# Mutations in a minibinder against a Flavobacteriaceae lipocalin-like protein

The binder covered a surface of β-strands and adjoining loops, with aromatic side chains set among charged ones, on a lipocalin-like domain-containing protein from Flavobacteriaceae. All structures and binding outcomes described here were computed predictions, not measurements.

Target sequence: MTHKLLYCLFCVLLVSCGSEDPETMIPYLEGYWEIKEVTLDDGSVKEFRVNTTIDYIEVTDREGFRKKLQPNLDGSFRTSNLVEYFKITVSEDSLQMHYATPYDEWTETVIHAEDSLIQVLNHDGKMYTYKKFRTFSSMQEKP

Starting binder, 87 residues: MIVEELIDKLVESGMTKKDLKELIKKAYEKLKEKNPELALLYESYGFGGHASIEEQVEFLYNNVDNFSKDEDEKKEKFLKLLEEVLQ

Structure prediction before any mutation:
């Protein structure tokens, strides 16, 4: 009886493999991010295939900023002067990005981050999945 | 920056942050009535499903007239949209 209970506990921990050490997520936040899909709280998925804007993130230690960019066909970006600065906190099982602008403040919870993918859980229980944005210009710069 | 200039004018008129959020929401709904495709663009505009007040004003401003490159025309149309909503 106790042996089976231990196995069940072990299996539950393994099934939670989407839960990772939040500190390790910080280096993966930087880059150019394009929305891939939104998972609704009922499990249904909405995909985004054509995007007019992307998000650029820089991180230094536990601070950083995000800018919205509009890519051109030639690989350049259009942008405004709007910059959204954030501070990062890490708790036992989550990473939070705390934004403040002159007229707004909010918090975003990152539940997963790796080299090419970021997942953000919002307060409505929707999960926003972002993929790394690639341009022809960035690909052509490599030897 | 035009977005900050527009917000500053609204705040100088006595609007609270709550009033500004409501104004922005009403302006978005009015604009969407004219162009329903904006719903798809808006859903992806905020990061994690949240767009700041500044981002929302930027979205509205950039979508009040998708064909004009004249900043004075866009500003005038944006202010007219806000006037319509405030009535």
């Amino acid at each position: 009886m106790t042996h089976k209970l231990l196995y069940c506990l072990f299996c539950v921990l393994l099934v939670s493999c989407g839960s990772e050490d939040p500190e390790t997520m910080i280096p993966y936040l930087e880059g150019y991010w394009e929305i891939k899909e939104v998972t609704l709280d009922d499990g249904s998925v909405k995909e985004f295939r054509v995007n007019t804007t992307i998000d650029y993130i820089e991180v230094t230690d536990r601070e950083g900023f995000r800018k919205k960019l509009q890519p051109n066909l030639d690989g350049s970006f259009r942008t405004s002067n709007l910059v959204e600065y954030f501070k990062i906190t890490v708790s036992e099982d989550s990473l939070q990005m705390h934004y403040a602008t002159p007229y707004d403040e909010w918090t975003e919870t990152v539940i997963h981050a790796e080299d090419s993918l970021i997942q953000v859980l919002n307060h409505d229980g929707k999960m926003y999945t972002y993929k790394k944005f690639r341009t022809f210009s960035s690909m052509q710069e490599k030897p | 920056m035009i977005v900050e200039e527009l917000i500053d004018k609204l705040v100088e008129s006595g609007m609270t942050k709550k009033d500004l959020k409501e104004l922005i929401k009403k302006a978005y709904e009015k604009l969407k009535e004219k162009n329903p495709e904006l719903a798809l663009l808006y859903e992806s505009y905020g990061f994690g499903g949240h767009a700041s007040i500044e981002e929302q004003v930027e979205f509205l401003y950039n979508n009040v007239d998708n064909f004009s490159k004249d900043e004075d025309e866009k500003k005038e149309k944006f202010l007219k949209l806000l006037e319509e909503v405030l009535q």

Initially, I7, D8 and V11 of binder helix 1 gathered around target Y103, while helix 3 lay against target K46 and F48. The following binder loop ran past target D104, W106 and Y130, and helix 4 reached target K68, L82 and E84. Each design was made from the running best, and all mutations refer to the binder.

## 1. I53M

I53M, in helix 4, left predicted binding about the same and was not kept. Methionine retained the backbone hydrogen bond to target D104, an interaction that needs no particular side chain. It also reached target Y103, without evident benefit.

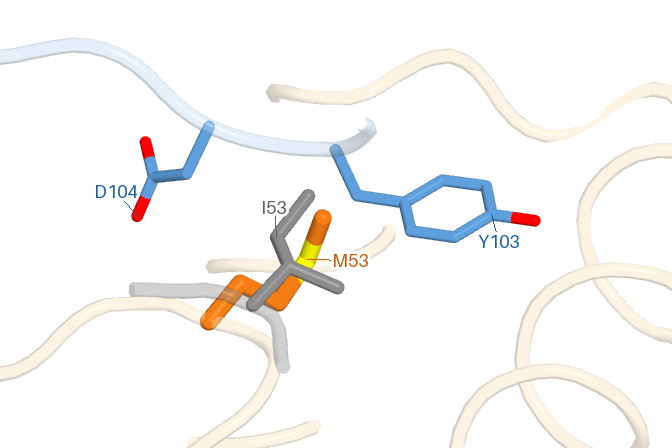
I53M beside target Y103 and D104, with the old side chain in gray, the new one in orange and target residues in blue. Each close-up shows one of several predicted models, with close polar atoms joined by dashes; the text follows the consensus of the predictions, so the two can differ.

## 2. D8I

D8I, in helix 1, made no appreciable predicted difference, so aspartate stayed. Its hydrogen bond to target Y103 gave way to a glancing contact, suggesting that this bond alone contributed little.

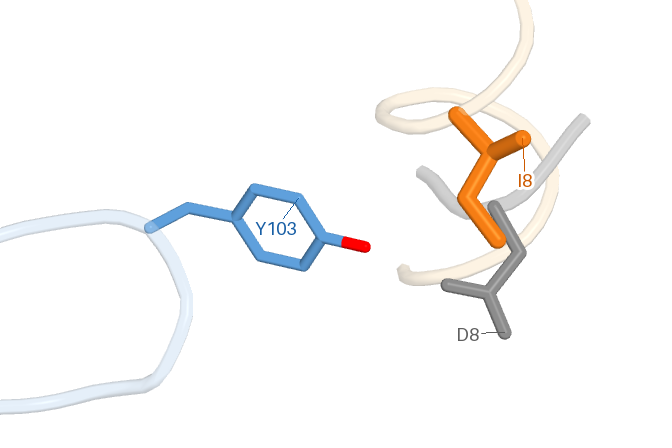
D8I next to target Y103.

## 3. I7E+D8E+Y45K+H50E

I7E+D8E+Y45K+H50E caused a large predicted loss. Binder I7 and D8 had met target Y103, Y45 had rested against target T53 and K68, and H50 had engaged target D104 and W106. The variant could not be placed reliably, leaving its contacts unknown and no single mutation to blame.

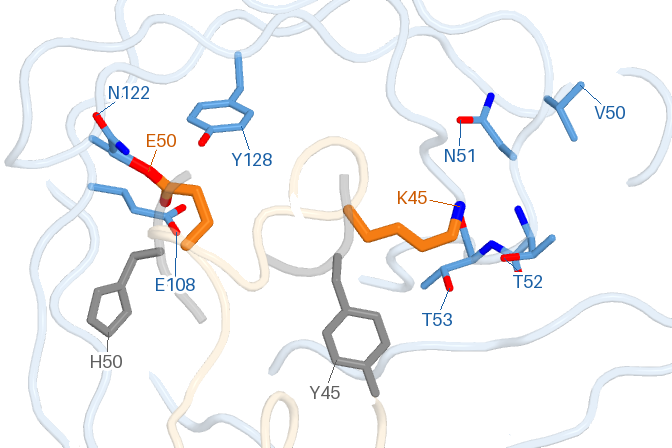
H50E and Y45K with target residues including T53, E108 and Y128.

## 4. S52D

A large predicted loss followed S52D, in the binder loop. Serine had nestled against target D104 and W106, and the variant had no dependable binding geometry. An extra carboxylate was plausibly unwelcome near the target's acidic D104 and E84.

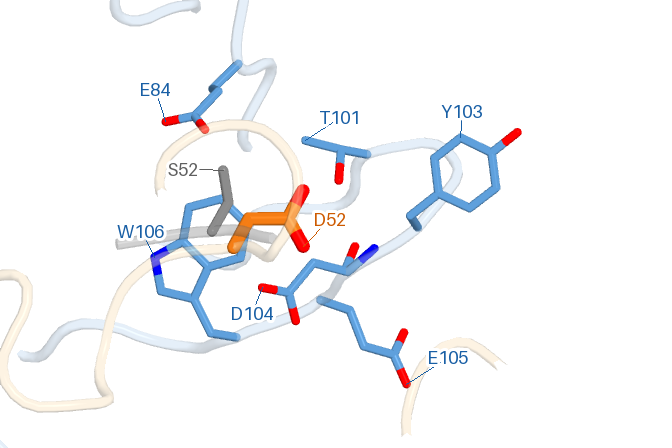
S52D laid onto the earlier design's pose, near target E84, D104 and W106.

## 5. S52N

S52N also produced a large predicted loss. Asparagine kept the contacts with target D104 and W106 and added a hydrogen bond to target E84, so the contacts did not explain the result. Because asparagine is neutral, size or shape may have mattered here beyond charge.

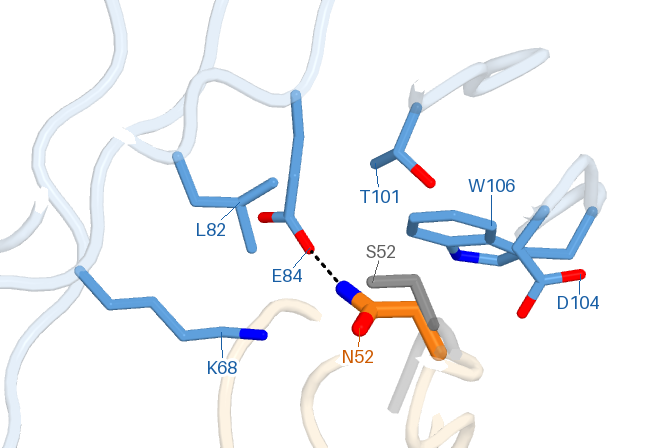
S52N among target E84, D104 and W106.

## 6. K17F+S52R+E55W+E58I

K17F+S52R+E55W+E58I led to a large predicted loss. The binder shifted, with R52 lying against target L82, E84 and T101, and binder I53 parting from target D104. In helix 4, W55 gave up the salt bridge to target K68, and I58 the hydrogen bond to target S80. Binder F17 met target Y103, but I7 left it. The bulky arginine may have forced the shift, although it was not tested alone.

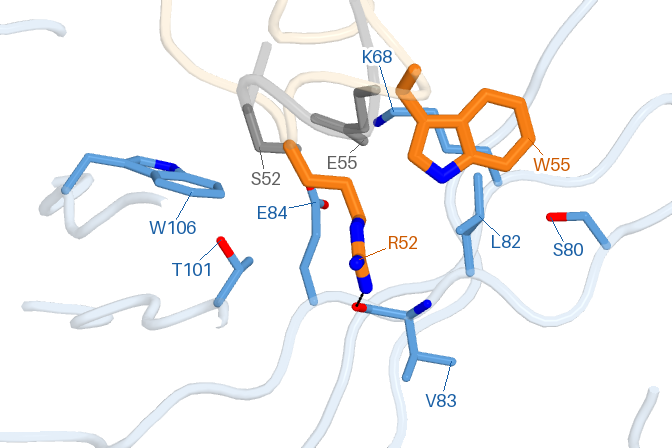
S52R and E55W with target K68, L82, E84 and T101.

## 7. E55N

E55N, in helix 4, gave a predicted gain and became the running best. Glutamate had formed a salt bridge with target K68 but sat close to the like charge of target E84. Asparagine hydrogen-bonded to that carboxylate and stayed against target L82, while binder H50 gained a hydrogen bond to target Y130. Replacing repulsion with a neutral donor probably outweighed the lost salt bridge.

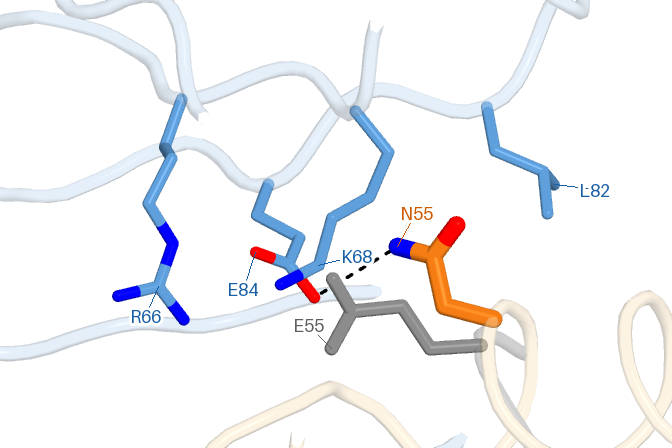
E55N beside target K68, L82 and E84.

## 8. I7P+E43D

I7P+E43D resulted in a predicted loss. Binder P7 still touched target Y103, though proline tends to disturb helices. In helix 3, the shorter D43 preserved the salt bridge to target K46 but no longer lay against target F48. Either mutation could have been responsible.

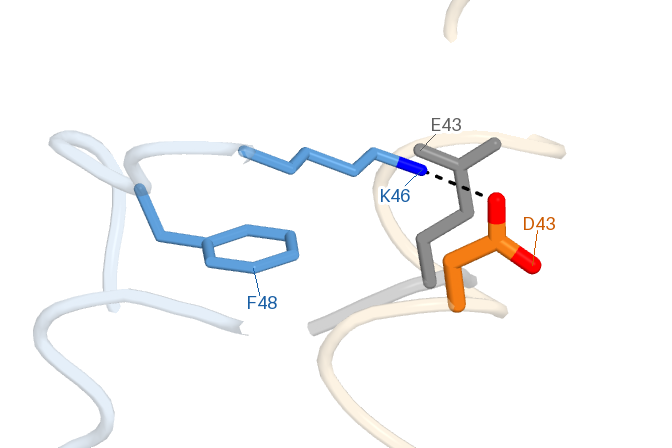
E43D with target K46 and F48.

## 9. I7F+E54M

For I7F+E54M, the predicted loss was large. Binder F7 maintained contact with target Y103. In helix 4, M54 remained against target L82 and Y103 but lacked glutamate's hydrogen bonds to target T101 and the Y103 backbone. Their removal was a plausible cause, though the pair of mutations left this unproven.

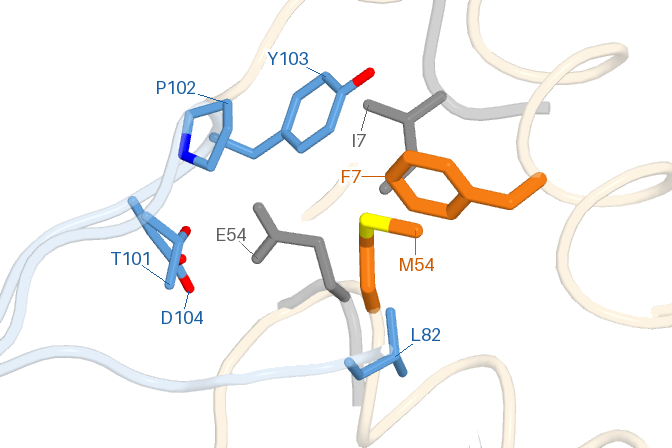
E54M and I7F around target L82, T101 and Y103.

## 10. E4F+I7L+L40V+F47G

E4F+I7L+L40V+F47G brought a predicted gain, and all four mutations were carried forward. Where binder E4 had only grazed target Y103, F4 lay against both Y103 and target L82. Binder L7 kept its contact with the tyrosine, V40 settled onto target F48, and position 47 brushed target Y128 before and after. Binder H50 also gained a backbone hydrogen bond to target W106. Fuller hydrophobic coverage may have helped, but no mutation could be credited alone.

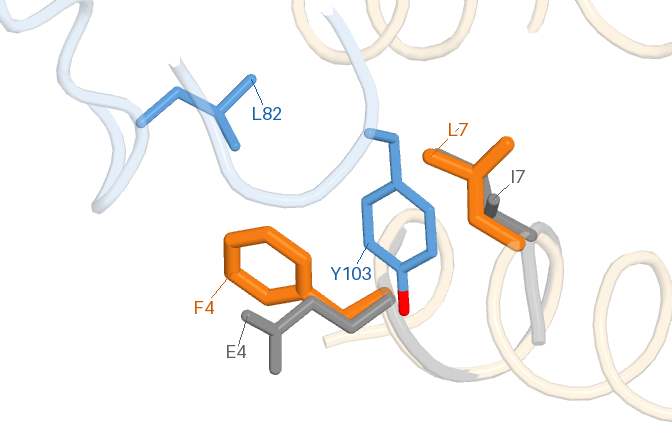
E4F and I7L beside target L82 and Y103.

## 11. L7E

L7E incurred a predicted loss. Glutamate hydrogen-bonded to target Y103 in place of leucine's nonpolar contact, and binder D8 and V11 lost their interactions with that tyrosine. Binder E58 also lost its hydrogen bond to target S80. A hydrophobic residue here apparently seated helix 1 better against the ring.

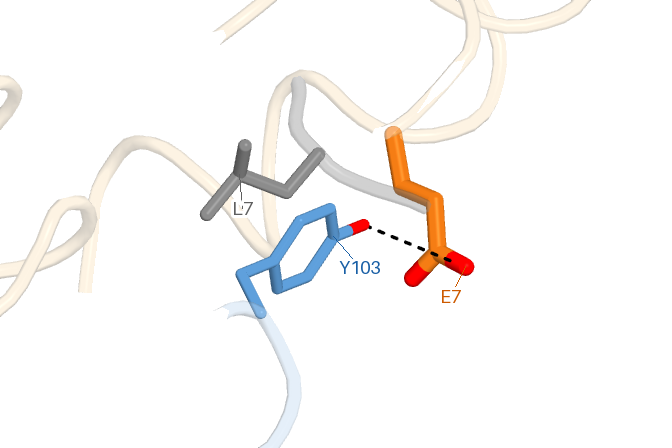
L7E next to target Y103.

## 12. L7S+V11Q+S44A+S52A

L7S+V11Q+S44A+S52A showed a large predicted loss. Binder S7 scarcely reached target Y103, and Q11 had no persistent partner. Binder A44 stayed on target F48, while A52 kept the backbone hydrogen bond to target E84 but lacked the one from serine's hydroxyl. Both the thinner cover on the tyrosine and the missing hydroxyl may have contributed.

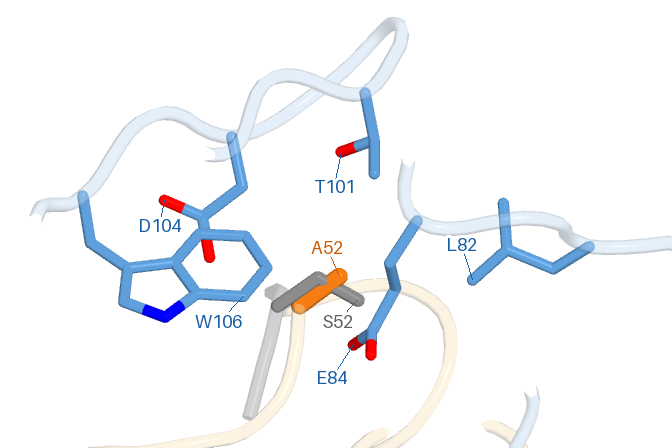
S52A among target E84, D104 and W106.

## 13. D8S+V11L+V40T+S44R

A large predicted loss came with D8S+V11L+V40T+S44R. Binder S8 lacked aspartate's hydrogen bonds to target Y103, although L11 still touched that residue. In helix 3, T40 lost contact with target F48, whereas R44 kept it and bonded to the backbone of target V50. Binder H50 lost interactions with target R66, W106 and E108, suggesting a disturbance that spread to the loop.

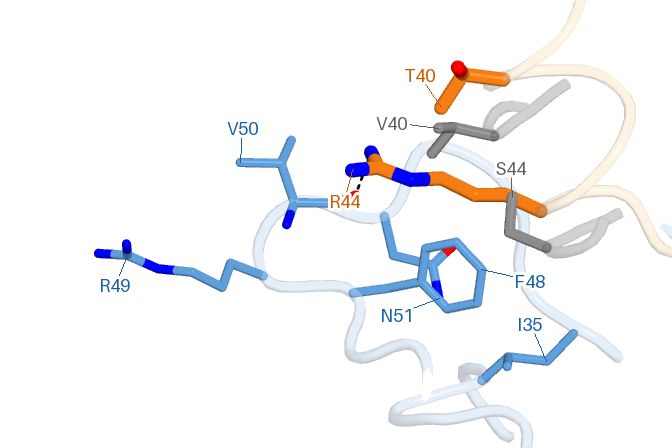
S44R and V40T near target F48 and V50.

## 14. L7F+G49A+S52E+E58D

L7F+G49A+S52E+E58D suffered a large predicted loss. Previously, binder L7 had touched target Y103, G49 had skimmed target W106, and S52 and E58 had hydrogen-bonded to target E84 and S80, respectively. No trustworthy arrangement emerged for the variant. The acid at position 52 recalled S52D, but its effect was not separable from the others.

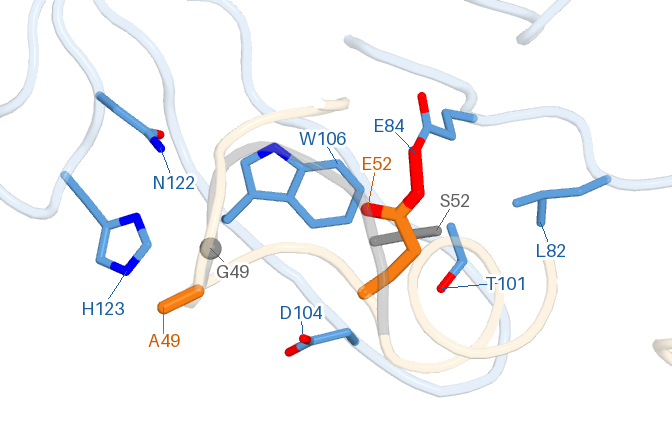
S52E and G49A with target E84, D104, W106 and N122.

## 15. E54T

E54T registered a predicted loss. Threonine still touched target L82 but lost the contact with target Y103 and the hydrogen bonds to its backbone and to target T101. Together with the earlier methionine variant, this suggested that the position needed both reach and hydrogen-bond acceptors, despite the like charge of nearby target D104.

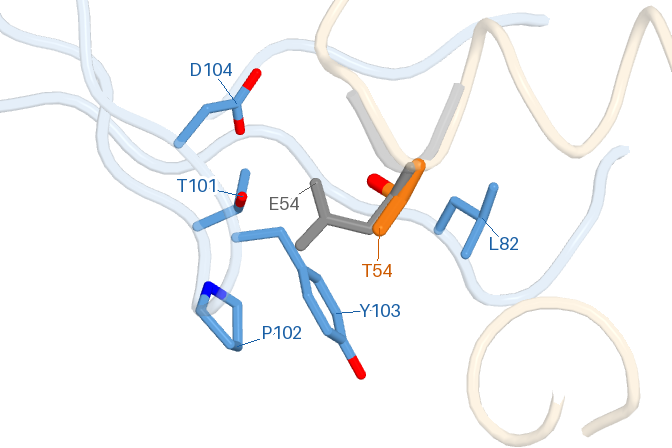
E54T beside target L82, T101, Y103 and D104.

## 16. S52V

With S52V, the predicted loss was large. Valine stayed against target W106 but made none of serine's hydrogen bonds to target E84. The binder shifted, drawing its F4 off target Y103 and its V40 and S44 off target F48. A branched, nonpolar side chain probably fitted poorly in this small polar site.

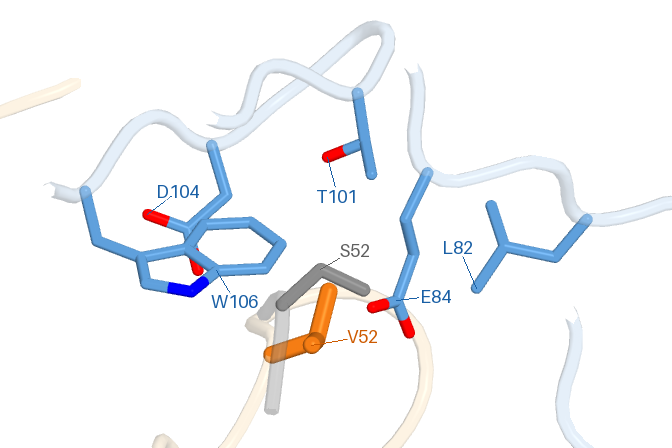
S52V among target E84, D104 and W106.

## 17. K21D+A51V

K21D+A51V yielded a predicted gain and became the running best. In helix 2, D21 had no lasting target contact, and the salt bridge to target D104 passed from binder K21 to K17. In the binder loop, V51 made only marginal contacts, as alanine had, with target residues including R66, E84 and W106. The contacts offered no clear explanation for the gain.

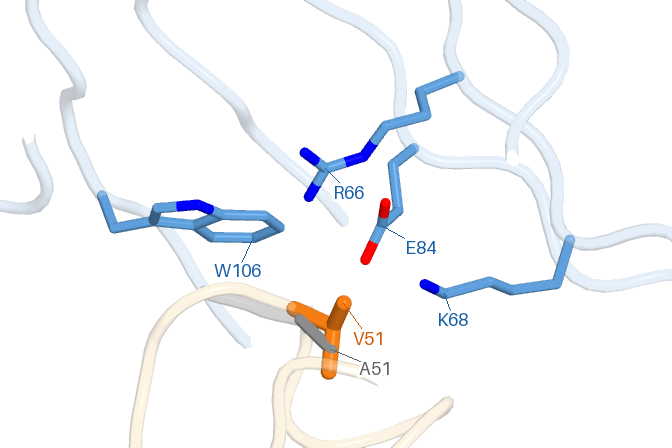
A51V near target R66, K68, E84 and W106.

## The final design

The best design overall carried E4F+I7L+K21D+L40V+F47G+A51V+E55N. It showed a large predicted gain over the start, with a confidently modelled interface.

Final binder: MIVFELLDKLVESGMTKKDLDELIKKAYEKLKEKNPELAVLYESYGGGGHVSIENQVEFLYNNVDNFSKDEDEKKEKFLKLLEEVLQ

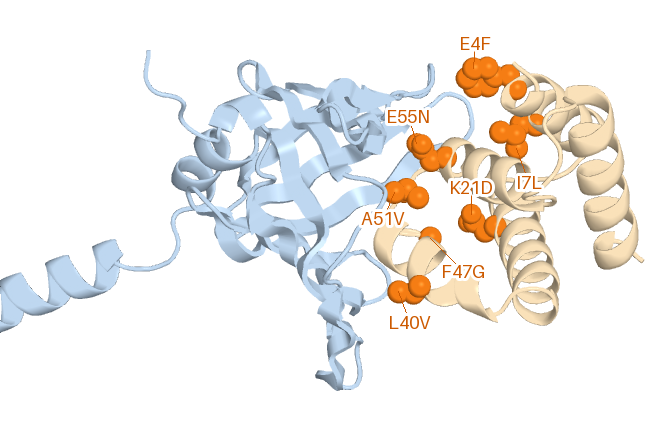
The whole final complex, with the target in pale blue, the binder in pale orange and side chains that differ from the start as orange spheres.

## What the target wanted from a binder

The predictions favored hydrophobic cover for target Y103, supplied by binder F4, L7 and V11, with F4 also reaching target L82. Among these positions, only 7 was mutated alone, and leucine did better there than glutamate. At target F48, the favored arrangement was binder V40, E43 and S44, with E43 also pairing with target K46, although this evidence came from combined mutations.

Around the target's acidic E84 and D104, the predictions favored closely fitted polar groups. Binder position 52 did best as a small serine, bonded to target E84 beside W106. Position 54 suited a glutamate long enough to bond to target T101 and the Y103 backbone, and position 55 a neutral donor facing target E84. Binder H50 bonded to target R66, W106, E108 and Y130 but was never changed alone, while positions 8 and 53 each tolerated a single substitution.

The predictions argued against enlarging binder S52, shortening E54 or removing its carboxylate, and placing an acid at binder position 7, 52 or 55. An added hydrogen bond was not enough by itself, since S52N and L7E each made one and still gave a predicted loss.